The target is immunity protein 8 of a polymorphic toxin system from Streptomyces.

Target sequence: MRMNVISAVEALSDREYQRRVWIERDYPSGEYFDDFTLNVNILYDDTLVLEDPAATLGLILRSREEVEAMAQLASALNELFRGEGKEKADEEYVESPLWDVVVRSASVARRIMTGSG

Starting antibody Fv, numbered sequentially along each chain: VH: QVHLVQSGSELKKPGASVKVSCKASGYTFTDYFIKWVRQAPGQGLEWMGWIAPKVGKPAYAQGFTGRFVFSLDTSVDTAFLEISSLKTEDTGIYYCATQPFSFRFLQRSPSTKLGVWGRGTLVTVSS VL: QSVLTQPPSASGTPGQSVNISCSGSSSIIGNNAIYWYQQLPGTAPKLLIYRNNVRPSGVPDRFSGSKSDTSASLAISGLRSEDEADYYCATYEYNPIRTLFGGGTKLTVL

Predicted structure:
């Protein structure tokens, strides 16, 4: 579960990957699939790290610094969905003026989860 | 209410073909993966692969890249599994499955999980 | 190599507890959530446990799940005759997307 969280955060932090894979569907292999919704499902539905980051401490998250990073990412995504709604295509989310905060918050989370290890 | 309704049992001879259907209802068919699972008599569950309209092409597990074809007809919300050049070892129950529910946040979230199953289609291949 | 390994059978008497194991590598079990399916005779599998230890609505609390880095366990307490079924552990991988099933465990209730 922790590695799937790191992978989702990496995808959210990487604009070039998002354009290539999510938008242009240039997959690295024929069995590969990824998009924005799949990563949201990992972070909100599968692991709950964005719904209640503190509750995942000691299971998936390893420090209060990671909990705070996830809370900031959750705030950025919540603001995105409040502003754009939940029914848009990936391209529309990536092009939103609210997307930069998502990418920066994900970059911070990625650094903390992979750099402190 | 989400349902997957599969076509009835099939009795075939070796070398024939079969096409199993899986009709979906109760959700937006084009937004979610359909997965296929085989169960040979007295054996366990064997994942065969998936198809989704969003991807445009199916993906097959190792061992299912030849005679097995997944397809969709989105005009009637139906997925199909076709098996050509049937062999006696193809005998088994073939399930379709999906997970059309987002847990809390996105209504149209594709899921990779197997939360809803069809009742299965028995395919018997015997001479 | 088999990816998820389950004992082929288990047995118990009504009222007893039984555990069904599911073992594999840390790269599979340690990295992914474990799911359990119950398959009653002549029926399709049904989701019994998701995300290691969570019961869907309608699943009795005598079913519980646990996980370590290389194994998972389904516990059934207060065993009942209707619990006689095949039980499968499963995990879902991302990139590539695939489903991995254990070999299944046939539970007999005497």
């Amino acid at each position: 579960m922790r590695m799937n969280v790191i992978s989702a955060v990496e995808a959210l932090s990487d604009r070039e990957y998002q354009r290539r894979v999510w938008i242009e569907r240039d997959y690295p292999s024929g069995e590969y699939f990824d998009d924005f919704t799949l990563n949201v499902n990992i972070l909100y539905d599968d692991t709950l790290v964005l719904e209640d980051p503190a509750a995942t401490l000691g299971l998936i998250l390893r420090s209060r610094e990671e909990v705070e990073a996830m809370a900031q990412l959750a705030s950025a995504l919540n603001e995105l969905f409040r502003g754009e709604g939940k029914e848009k295509a990936d391209e529309e989310y990536v092009e939103s003026p609210l997307w930069d905060v998502v990418v920066r918050s994900a970059s911070v989370a990625r650094r903390i989860m992979t750099g402190s290890g | 209410q989400v349902h997957l309704v599969q076509s009835g049992s099939e009795l075939k001879k070796p070398g024939a073909s079969v096409k199993v259907s899986c009709k979906a209802s109760g959700y937006t068919f084009t937004d979610y993966f359909i997965k296929w699972v085989r169960q040979a008599p007295g054996q366990g569950l064997e994942w065969m692969g998936w198809i989704a309209p969003k991807v445009g092409k199916p993906a097959y597990a190792q061992g299912f890249t030849g005679r097995f074809v997944f397809s969709l007809d989105t005009s009637v919300d139906t997925a199909f599994l076709e098996i050509s050049s049937l062999k006696t070892e193809d005998t088994g129950i073939y399930y379709c499955a999906t997970q059309p529910f987002s847990f809390r946040f996105l209504q149209r979230s594709p899921s990779t999980k197997l939360g809803v199953w069809g009742r299965g289609t028995l395919v018997t291949v015997s001479s | 190599q088999s990816v998820l390994t389950q004992p082929p059978s288990a047995s118990g008497t009504p009222g007893q507890s039984v555990n069904i194991s599911c073992s594999g590598s840390s790269s599979i079990i340690g990295n992914n959530a474990i799911y359990w399916y119950q398959q009653l005779p002549g029926t399709a599998p049904k989701l019994l446990i998701y995300r290691n230890n969570v019961r869907p609505s309608g699943v009795p609390d005598r079913f519980s799940g646990s996980k370590s880095d290389t194994s998972a366990s389904l516990a059934i307490s207060g065993l009942r005759s209707e619990d006689e079924a095949d039980y499968y552990c499963a995990t879902y991988e991302y990139n590539p997307i695939r489903t991995l099933f254990g070999g299944g465990t046939k539970l007999t209730v005497l």

All structures and binding outcomes here are computed predictions, not measurements.

## Candidate 1: heavy 54

The binder with glutamate in place of heavy Lys54 is predicted to underperform the template, at this point the starting antibody. In CDR-H2, Lys54 forms a salt bridge with target Asp35 and hydrogen-bonds through its backbone to target Arg25. The glutamate variant cannot be placed reliably, but an acid facing Asp35 would plausibly turn attraction into repulsion. Lysine stays.

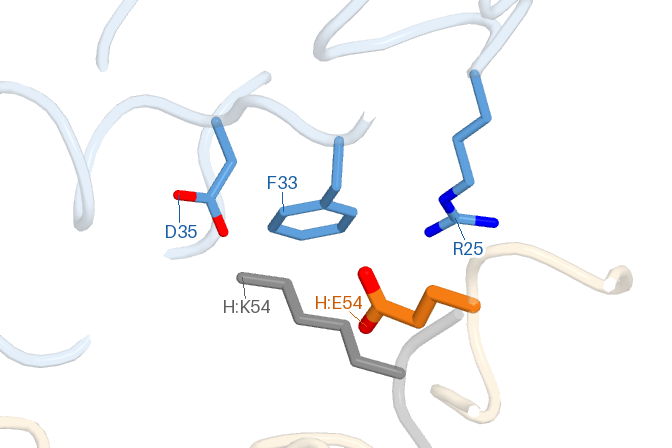
Glutamate in place of heavy Lys54 near target Arg25, Phe33 and Asp35, with the old side chain gray, the new one orange and target residues blue. Each close-up shows one of several predicted models, with close polar atoms joined by dashes; some don't hold up in repeat predictions, and the text doesn't count them.

## Candidate 2: light 52 and 95

With aspartate in place of light Asn52 and histidine in place of light Asn95, predicted binding is stronger than the template's. Position 52, in CDR-L2, only grazes target Met1 before and after. In CDR-L3, Asn95 lies against target Tyr32 and hydrogen-bonds to it. Histidine keeps that packing and bonds to target Ser7 instead. A polar ring suits both jobs, though the credit cannot be divided between the changes. Both enter the template.

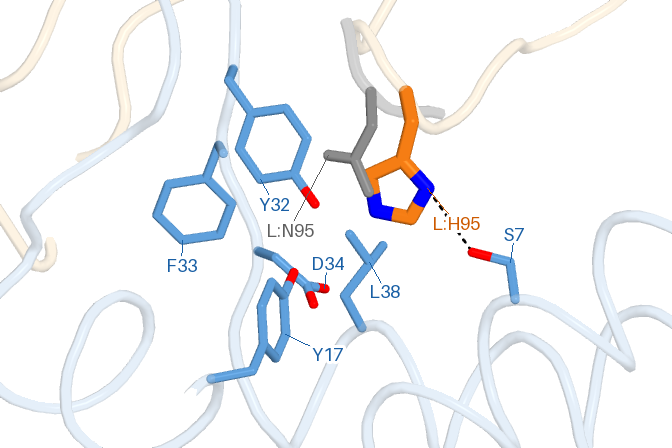
Histidine in place of light Asn95, with target Ser7, Tyr32 and their neighbors.

## Candidate 3: heavy 104 and light 94

The variant with tyrosine in place of heavy Arg104 and lysine in place of light Tyr94 shows a large loss in predicted affinity. Arg104, in CDR-H3, just brushes target Asn41. Tyr94, in CDR-L3, rests against target Asn4, Leu38 and Ile42 and hydrogen-bonds to Asp46. The variant has no dependable modelled position. A charged lysine probably suits those hydrophobic neighbors poorly, although the heavy change may contribute. Neither is kept.

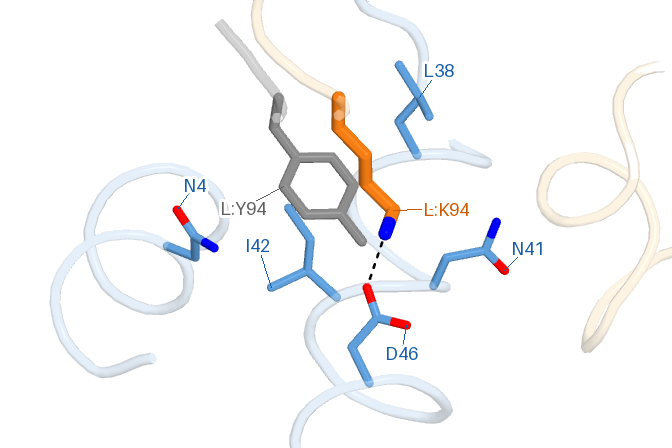
Lysine in place of light Tyr94, with target Asn4, Leu38, Asn41, Ile42 and Asp46.

## Candidate 4: heavy 57

Once glutamine is in place of heavy Lys57, the binder is expected to hold the target more loosely. This CDR-H2 lysine lies against target Tyr27 and hydrogen-bonds to the backbone of Gly30, whereas glutamine makes no lasting contact. Lysine's longer reach and charged tip may be what this target loop needs, and the template retains it.

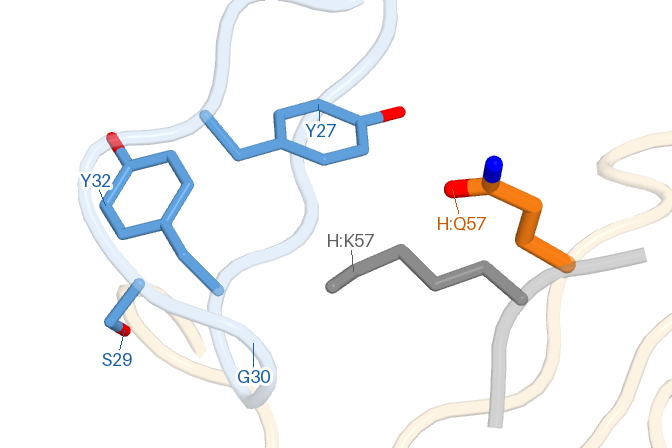
Glutamine in place of heavy Lys57, with target Tyr27, Ser29, Gly30 and Tyr32.

## Candidate 5: heavy 102 and light 95

Putting glycine in place of heavy Ser102 and proline in place of light His95 sharply reduces predicted binding. Ser102, in CDR-H3, has only a marginal contact with target Asn41, while His95 engages target Ser7 and Tyr32. No trustworthy arrangement emerges for the variant. Proline lacks histidine's hydrogen-bonding ring and glycine can loosen a loop, so either could be responsible. Both are dropped.

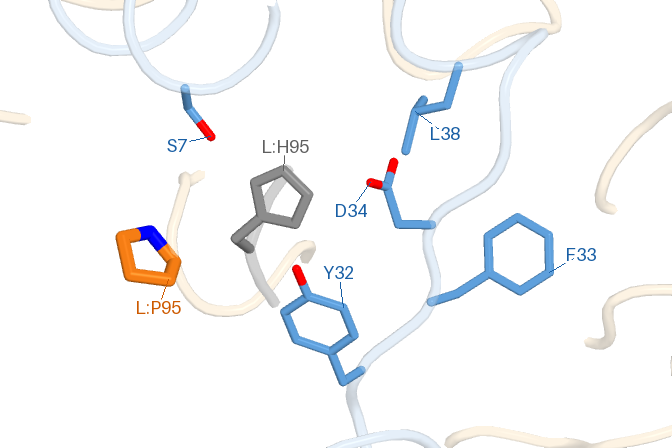
Proline in place of light His95 near target Ser7 and Tyr32, with the variant laid onto the earlier design's pose.

## Candidate 6: heavy 59

The binder with glycine in place of heavy Ala59 roughly matches the template in predicted binding. The CDR-H2 alanine only skims target Gly30 and Glu31. Glycine gives up that touch, and light Ile97 also loses contact with target Phe33. The methyl group seems to contribute little, and the template is unchanged.

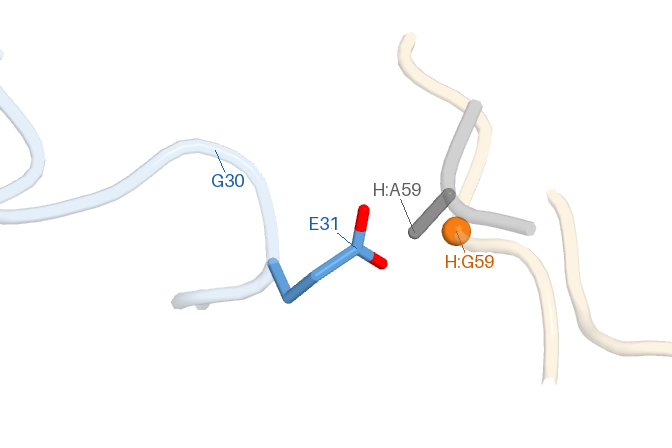
Glycine in place of heavy Ala59, beside target Gly30 and Glu31.

## Candidate 7: light 96

Expected binding with leucine in place of light Pro96 is better than that of the template. Both residues sit against target Glu31, so the local contacts do not explain the gain. Elsewhere, heavy Phe101 picks up target Phe33 and Asp35, and heavy Arg104 meets target Glu87. Heavy Lys54 loses its salt bridge, and heavy Phe105 leaves target Phe81 and Lys86. Freeing CDR-L3 from proline's rigid ring may let the interface resettle. Leucine joins the template.

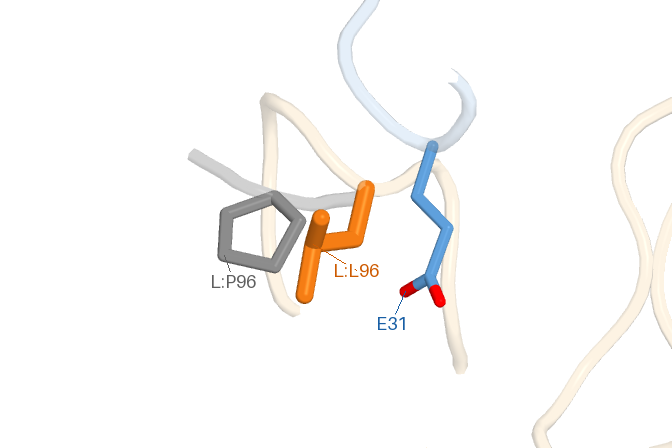
Leucine in place of light Pro96, next to target Glu31.

## Candidate 8: heavy 102 and light 51

The variant with glutamate in place of heavy Ser102 and glycine in place of light Arg51 loses predicted affinity. Ser102 now grazes target Thr37. Arg51, in CDR-L2, hydrogen-bonds to the backbone of target Asp45 and lies against Asp46 and Leu48. Neither replacement holds a contact. The binder shifts, and heavy Phe101 and Phe103 lose packing while heavy Arg104 gains a salt bridge with target Asp46. Emptying position 51 may cost support, or the added acid may suit this acidic surface poorly. Neither change is kept.

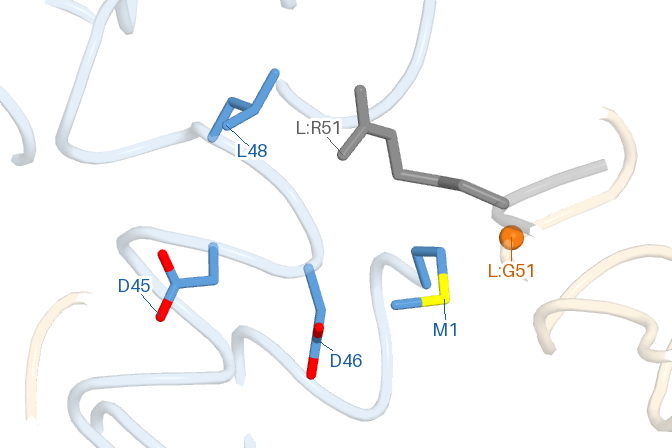
Glycine in place of light Arg51, with target Met1, Asp45, Asp46 and Leu48.

## Candidate 9: heavy 101 and light 94

Once isoleucine is in place of heavy Phe101 and leucine in place of light Tyr94, the modelled binder grips the target less tightly. Isoleucine fails to keep the CDR-H3 phenylalanine's contacts with target Phe33 and Asp35. Leucine still covers target Asn4, Leu38 and Ile42 but, having no hydroxyl, loses the hydrogen bond to Asp46. Either loss could explain the result, and both aromatic residues remain.

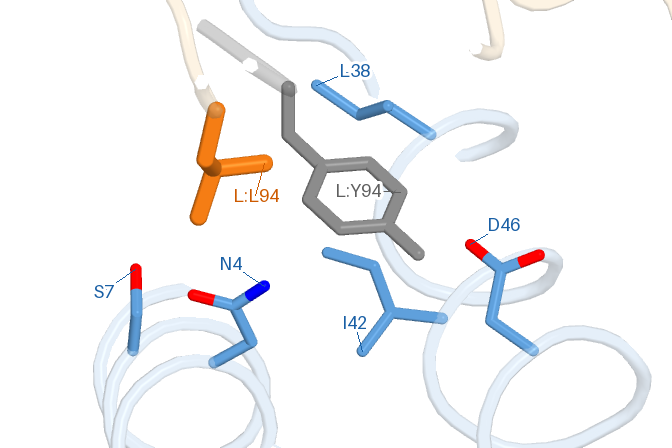
Leucine in place of light Tyr94, with target Asn4, Ser7, Leu38, Ile42 and Asp46.

## Candidate 10: light 95

What proline in place of light His95 does on its own is greatly reduce predicted binding. In the current template, histidine lies against target Tyr32 and Asp34 and hydrogen-bonds to the backbone of Phe33 through both its side chain and its main chain. Proline keeps Tyr32 and the main-chain bond but loses the rest. The binder moves, and heavy Phe101 and Phe103 lose contacts. Proline's stiffness and lack of a hydrogen-bond donor could account for this and for candidate 5. Histidine stays.

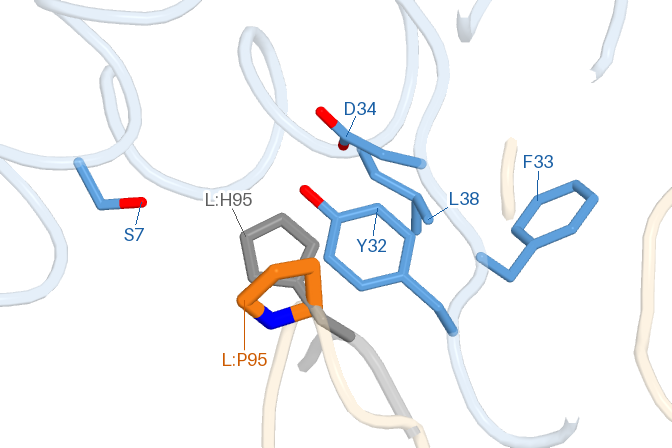
Proline in place of light His95, with target Ser7, Tyr32, Phe33, Asp34 and Leu38.

## Candidate 11: heavy 100 and light 51

The binder with tyrosine in place of heavy Pro100 and phenylalanine in place of light Arg51 is predicted to outbind the template. Position 100 makes no stable target contact in either form. Phe51 keeps target Asp46 but gives up arginine's contacts with Asp45 and Leu48. Meanwhile, heavy Phe101 and light His95 both reach target Leu38, and heavy Lys54 regains its salt bridge, though heavy Leu106 leaves target Val40 and Phe81. The benefit may be indirect, perhaps through a reshaped CDR-H3. Both changes are carried forward.

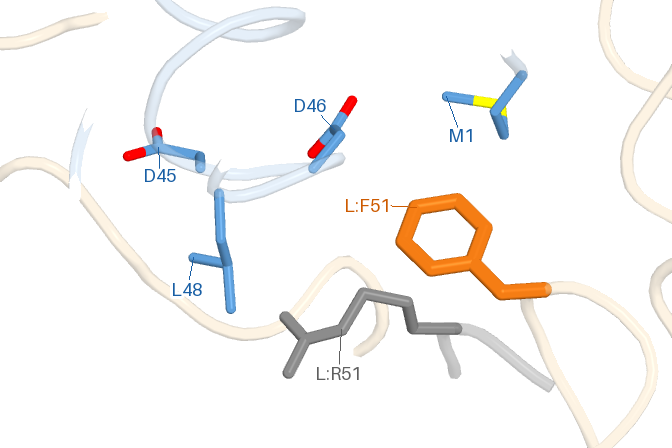
Phenylalanine in place of light Arg51, with target Met1, Asp45, Asp46 and Leu48.

## Candidate 12: heavy 52

With asparagine in place of heavy Ala52, computed binding is far weaker than the template's. The CDR-H2 alanine has no regular contact, and asparagine just reaches target Phe33. However, heavy Trp50 and Val55 lose their hold on that ring, and heavy Lys54 loses its bond to target Arg25. A larger, polar side chain probably crowds this hydrophobic cluster. Alanine is retained.

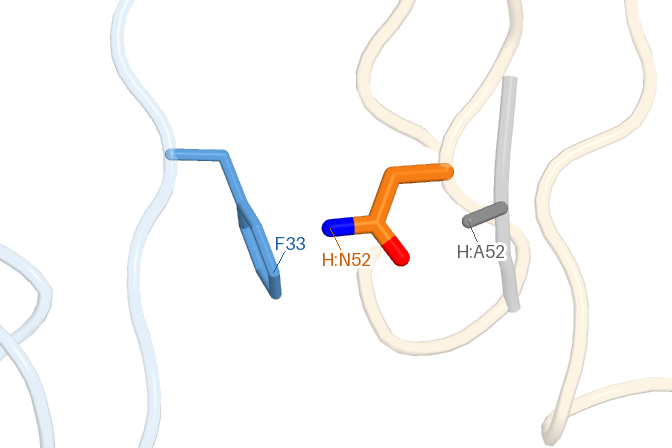
Asparagine in place of heavy Ala52, near target Phe33.

## Candidate 13: heavy 114 and light 51

The variant with arginine in place of both heavy Leu114 and light Phe51 suffers a large drop in predicted affinity. Leu114, in CDR-H3, has no consistent target contact. Arg114 forms a salt bridge with target Asp46, but heavy Lys113 loses its own bridge to that residue. Arg51 recovers target Asp45 and Leu48, while light His95 leaves target Leu38. The positive charges may be competing for one acidic patch. The template stands.

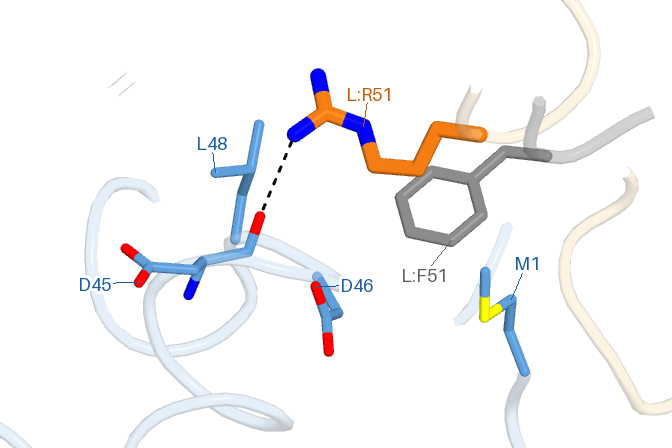
Arginine in place of light Phe51, with target Met1, Asp45, Asp46 and Leu48.

## Candidate 14: heavy 113 and light 51

Once glycine is in place of heavy Lys113 and arginine in place of light Phe51, predicted binding loosens. Lys113, in CDR-H3, hydrogen-bonds to target Asn41 and forms salt bridges with Asp45 and Asp46, all of which glycine forfeits. Arg51 adds a bond to the Asp45 backbone, but the binder shifts and heavy Phe103 leaves target Phe36 and Thr37. Losing a well-placed charge is a plausible cause, though it is not tested alone. Neither change is adopted.

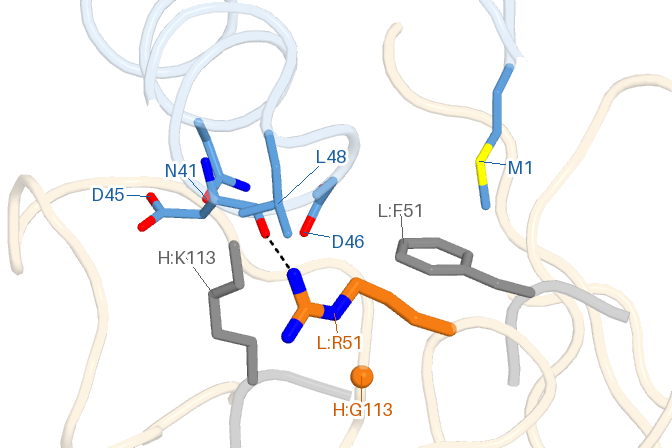
Arginine in place of light Phe51 and glycine in place of heavy Lys113, with target Met1, Asn41, Asp45, Asp46 and Leu48.

## Candidate 15: light 32 and 51

Placing tyrosine at light Asn32 and arginine at light Phe51 cuts predicted binding severely. Asn32, in CDR-L1, has no persistent contact in this template, whereas tyrosine meets target Asn4. Arg51 reaches target Met1, Asp45 and Leu48 as well as Asp46. Yet light Ala33 and Tyr94 lose target Met1, and light His95 loses target Leu38. The new side chains may disturb the fit around the target's N-terminus, and both are discarded.

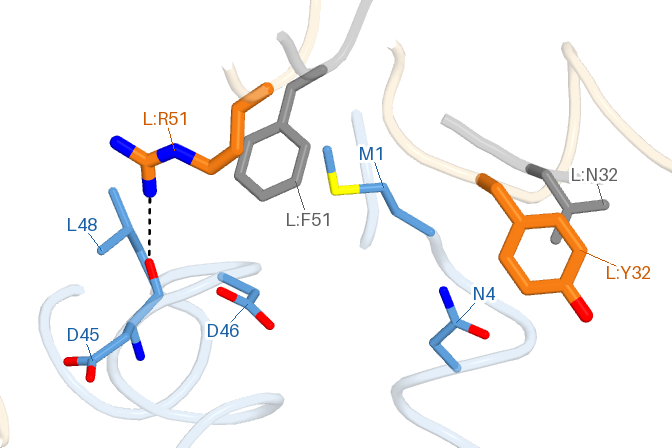
Arginine in place of light Phe51 and tyrosine in place of light Asn32, with target Met1, Asn4, Asp45, Asp46 and Leu48.

## Candidate 16: heavy 113 and 114

The binder with glycine in place of heavy Lys113 and arginine in place of heavy Leu114 is predicted to fall far short of the template. In effect, the positive charge moves one position along. Arg114 bridges to target Asp46 but does not replace lysine's links to Asn41 and Asp45, and heavy Gln107 also loses its bond to target Asp45. Both candidates carrying Arg114 fare badly, suggesting that the exact placement of the charge matters. The template is kept.

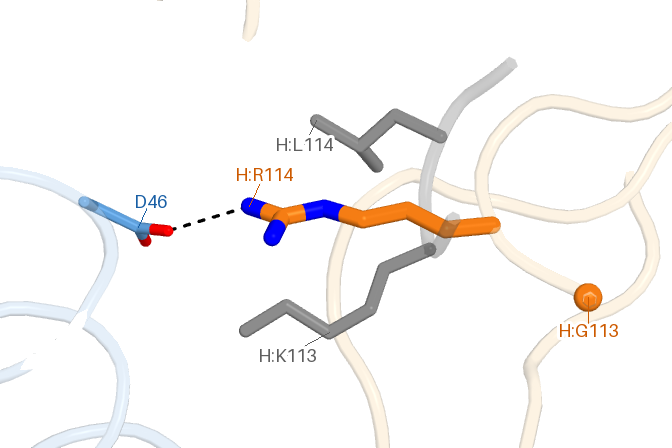
Glycine in place of heavy Lys113 and arginine in place of heavy Leu114 near target Asp46, with the old binder laid onto the new pose.

## Candidate 17: light 33 and 51

With asparagine in place of light Ala33 and arginine in place of light Phe51, expected binding is about equal to the template's. In CDR-L1, asparagine keeps alanine's contact with target Met1 and adds a hydrogen bond to the Asp46 backbone. Arg51 again reaches target Asp45 and Leu48, while light His95 loses target Leu38. Arginine is thus tolerated in this pairing, which hints that its partner changes matter in candidates 13 to 15. The template does not change.

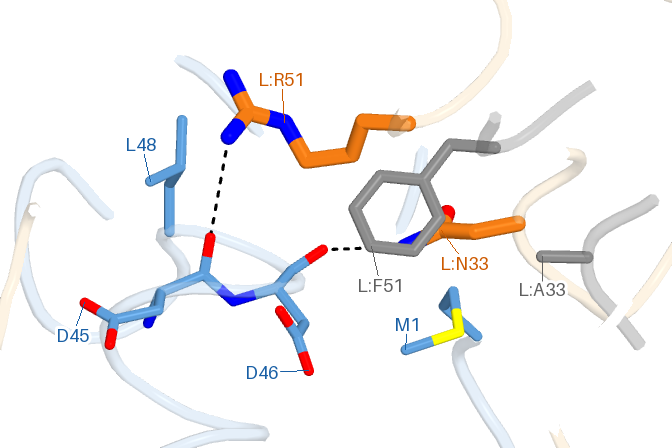
Arginine in place of light Phe51 and asparagine in place of light Ala33, with target Met1, Asp45, Asp46 and Leu48.

## The resulting design

The best design overall is candidate 11, which carries heavy Tyr100 and light Phe51, Asp52, His95 and Leu96. It is predicted to bind far better than the starting antibody, with a confidently modelled interface.

Its sequence: VH: QVHLVQSGSELKKPGASVKVSCKASGYTFTDYFIKWVRQAPGQGLEWMGWIAPKVGKPAYAQGFTGRFVFSLDTSVDTAFLEISSLKTEDTGIYYCATQYFSFRFLQRSPSTKLGVWGRGTLVTVSS VL: QSVLTQPPSASGTPGQSVNISCSGSSSIIGNNAIYWYQQLPGTAPKLLIYFDNVRPSGVPDRFSGSKSDTSASLAISGLRSEDEADYYCATYEYHLIRTLFGGGTKLTVL

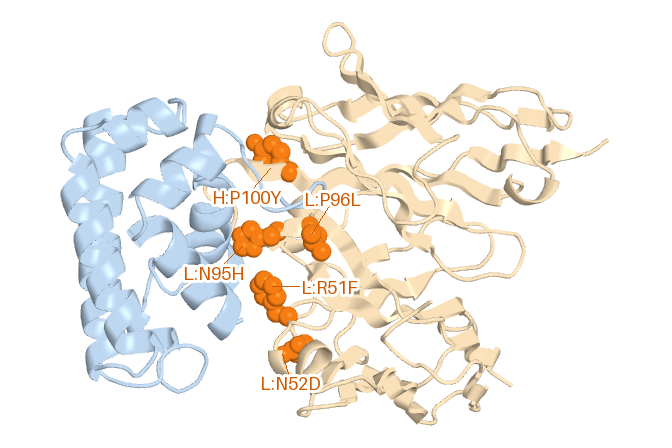
The whole final complex, with the target pale blue, the binder pale orange and the side chains that differ from the start as orange spheres.

## What the target wants

The predictions favor a hydrophobic cradle for target Phe33, built from heavy Phe33, Trp50, Val55 and Phe101 and light Ile97, with a small residue at heavy 52. Heavy Phe103 provides another broad aromatic contact, reaching target Phe36, Val40, Phe81 and Tyr93.

In CDR-L3, they favor tyrosine at light 94, which covers target Leu38 and Ile42 while bonding to Asp46. Light 95 does well with a polar ring beside target Tyr32, and light 96 with leucine over proline. Light 51 accepts phenylalanine or, in one pairing, arginine.

They also favor precisely placed lysines: heavy 54 by target Asp35, heavy 57 by target Tyr27 and Gly30, and heavy 113 by target Asp45 and Asp46.

The clearest things to avoid are glutamate at heavy 54, glutamine at heavy 57, asparagine at heavy 52 and proline at light 95. On evidence from paired changes only, the predictions also disfavor replacing light Tyr94, heavy Phe101 or heavy Lys113, and introducing arginine at heavy 114 or tyrosine at light 32.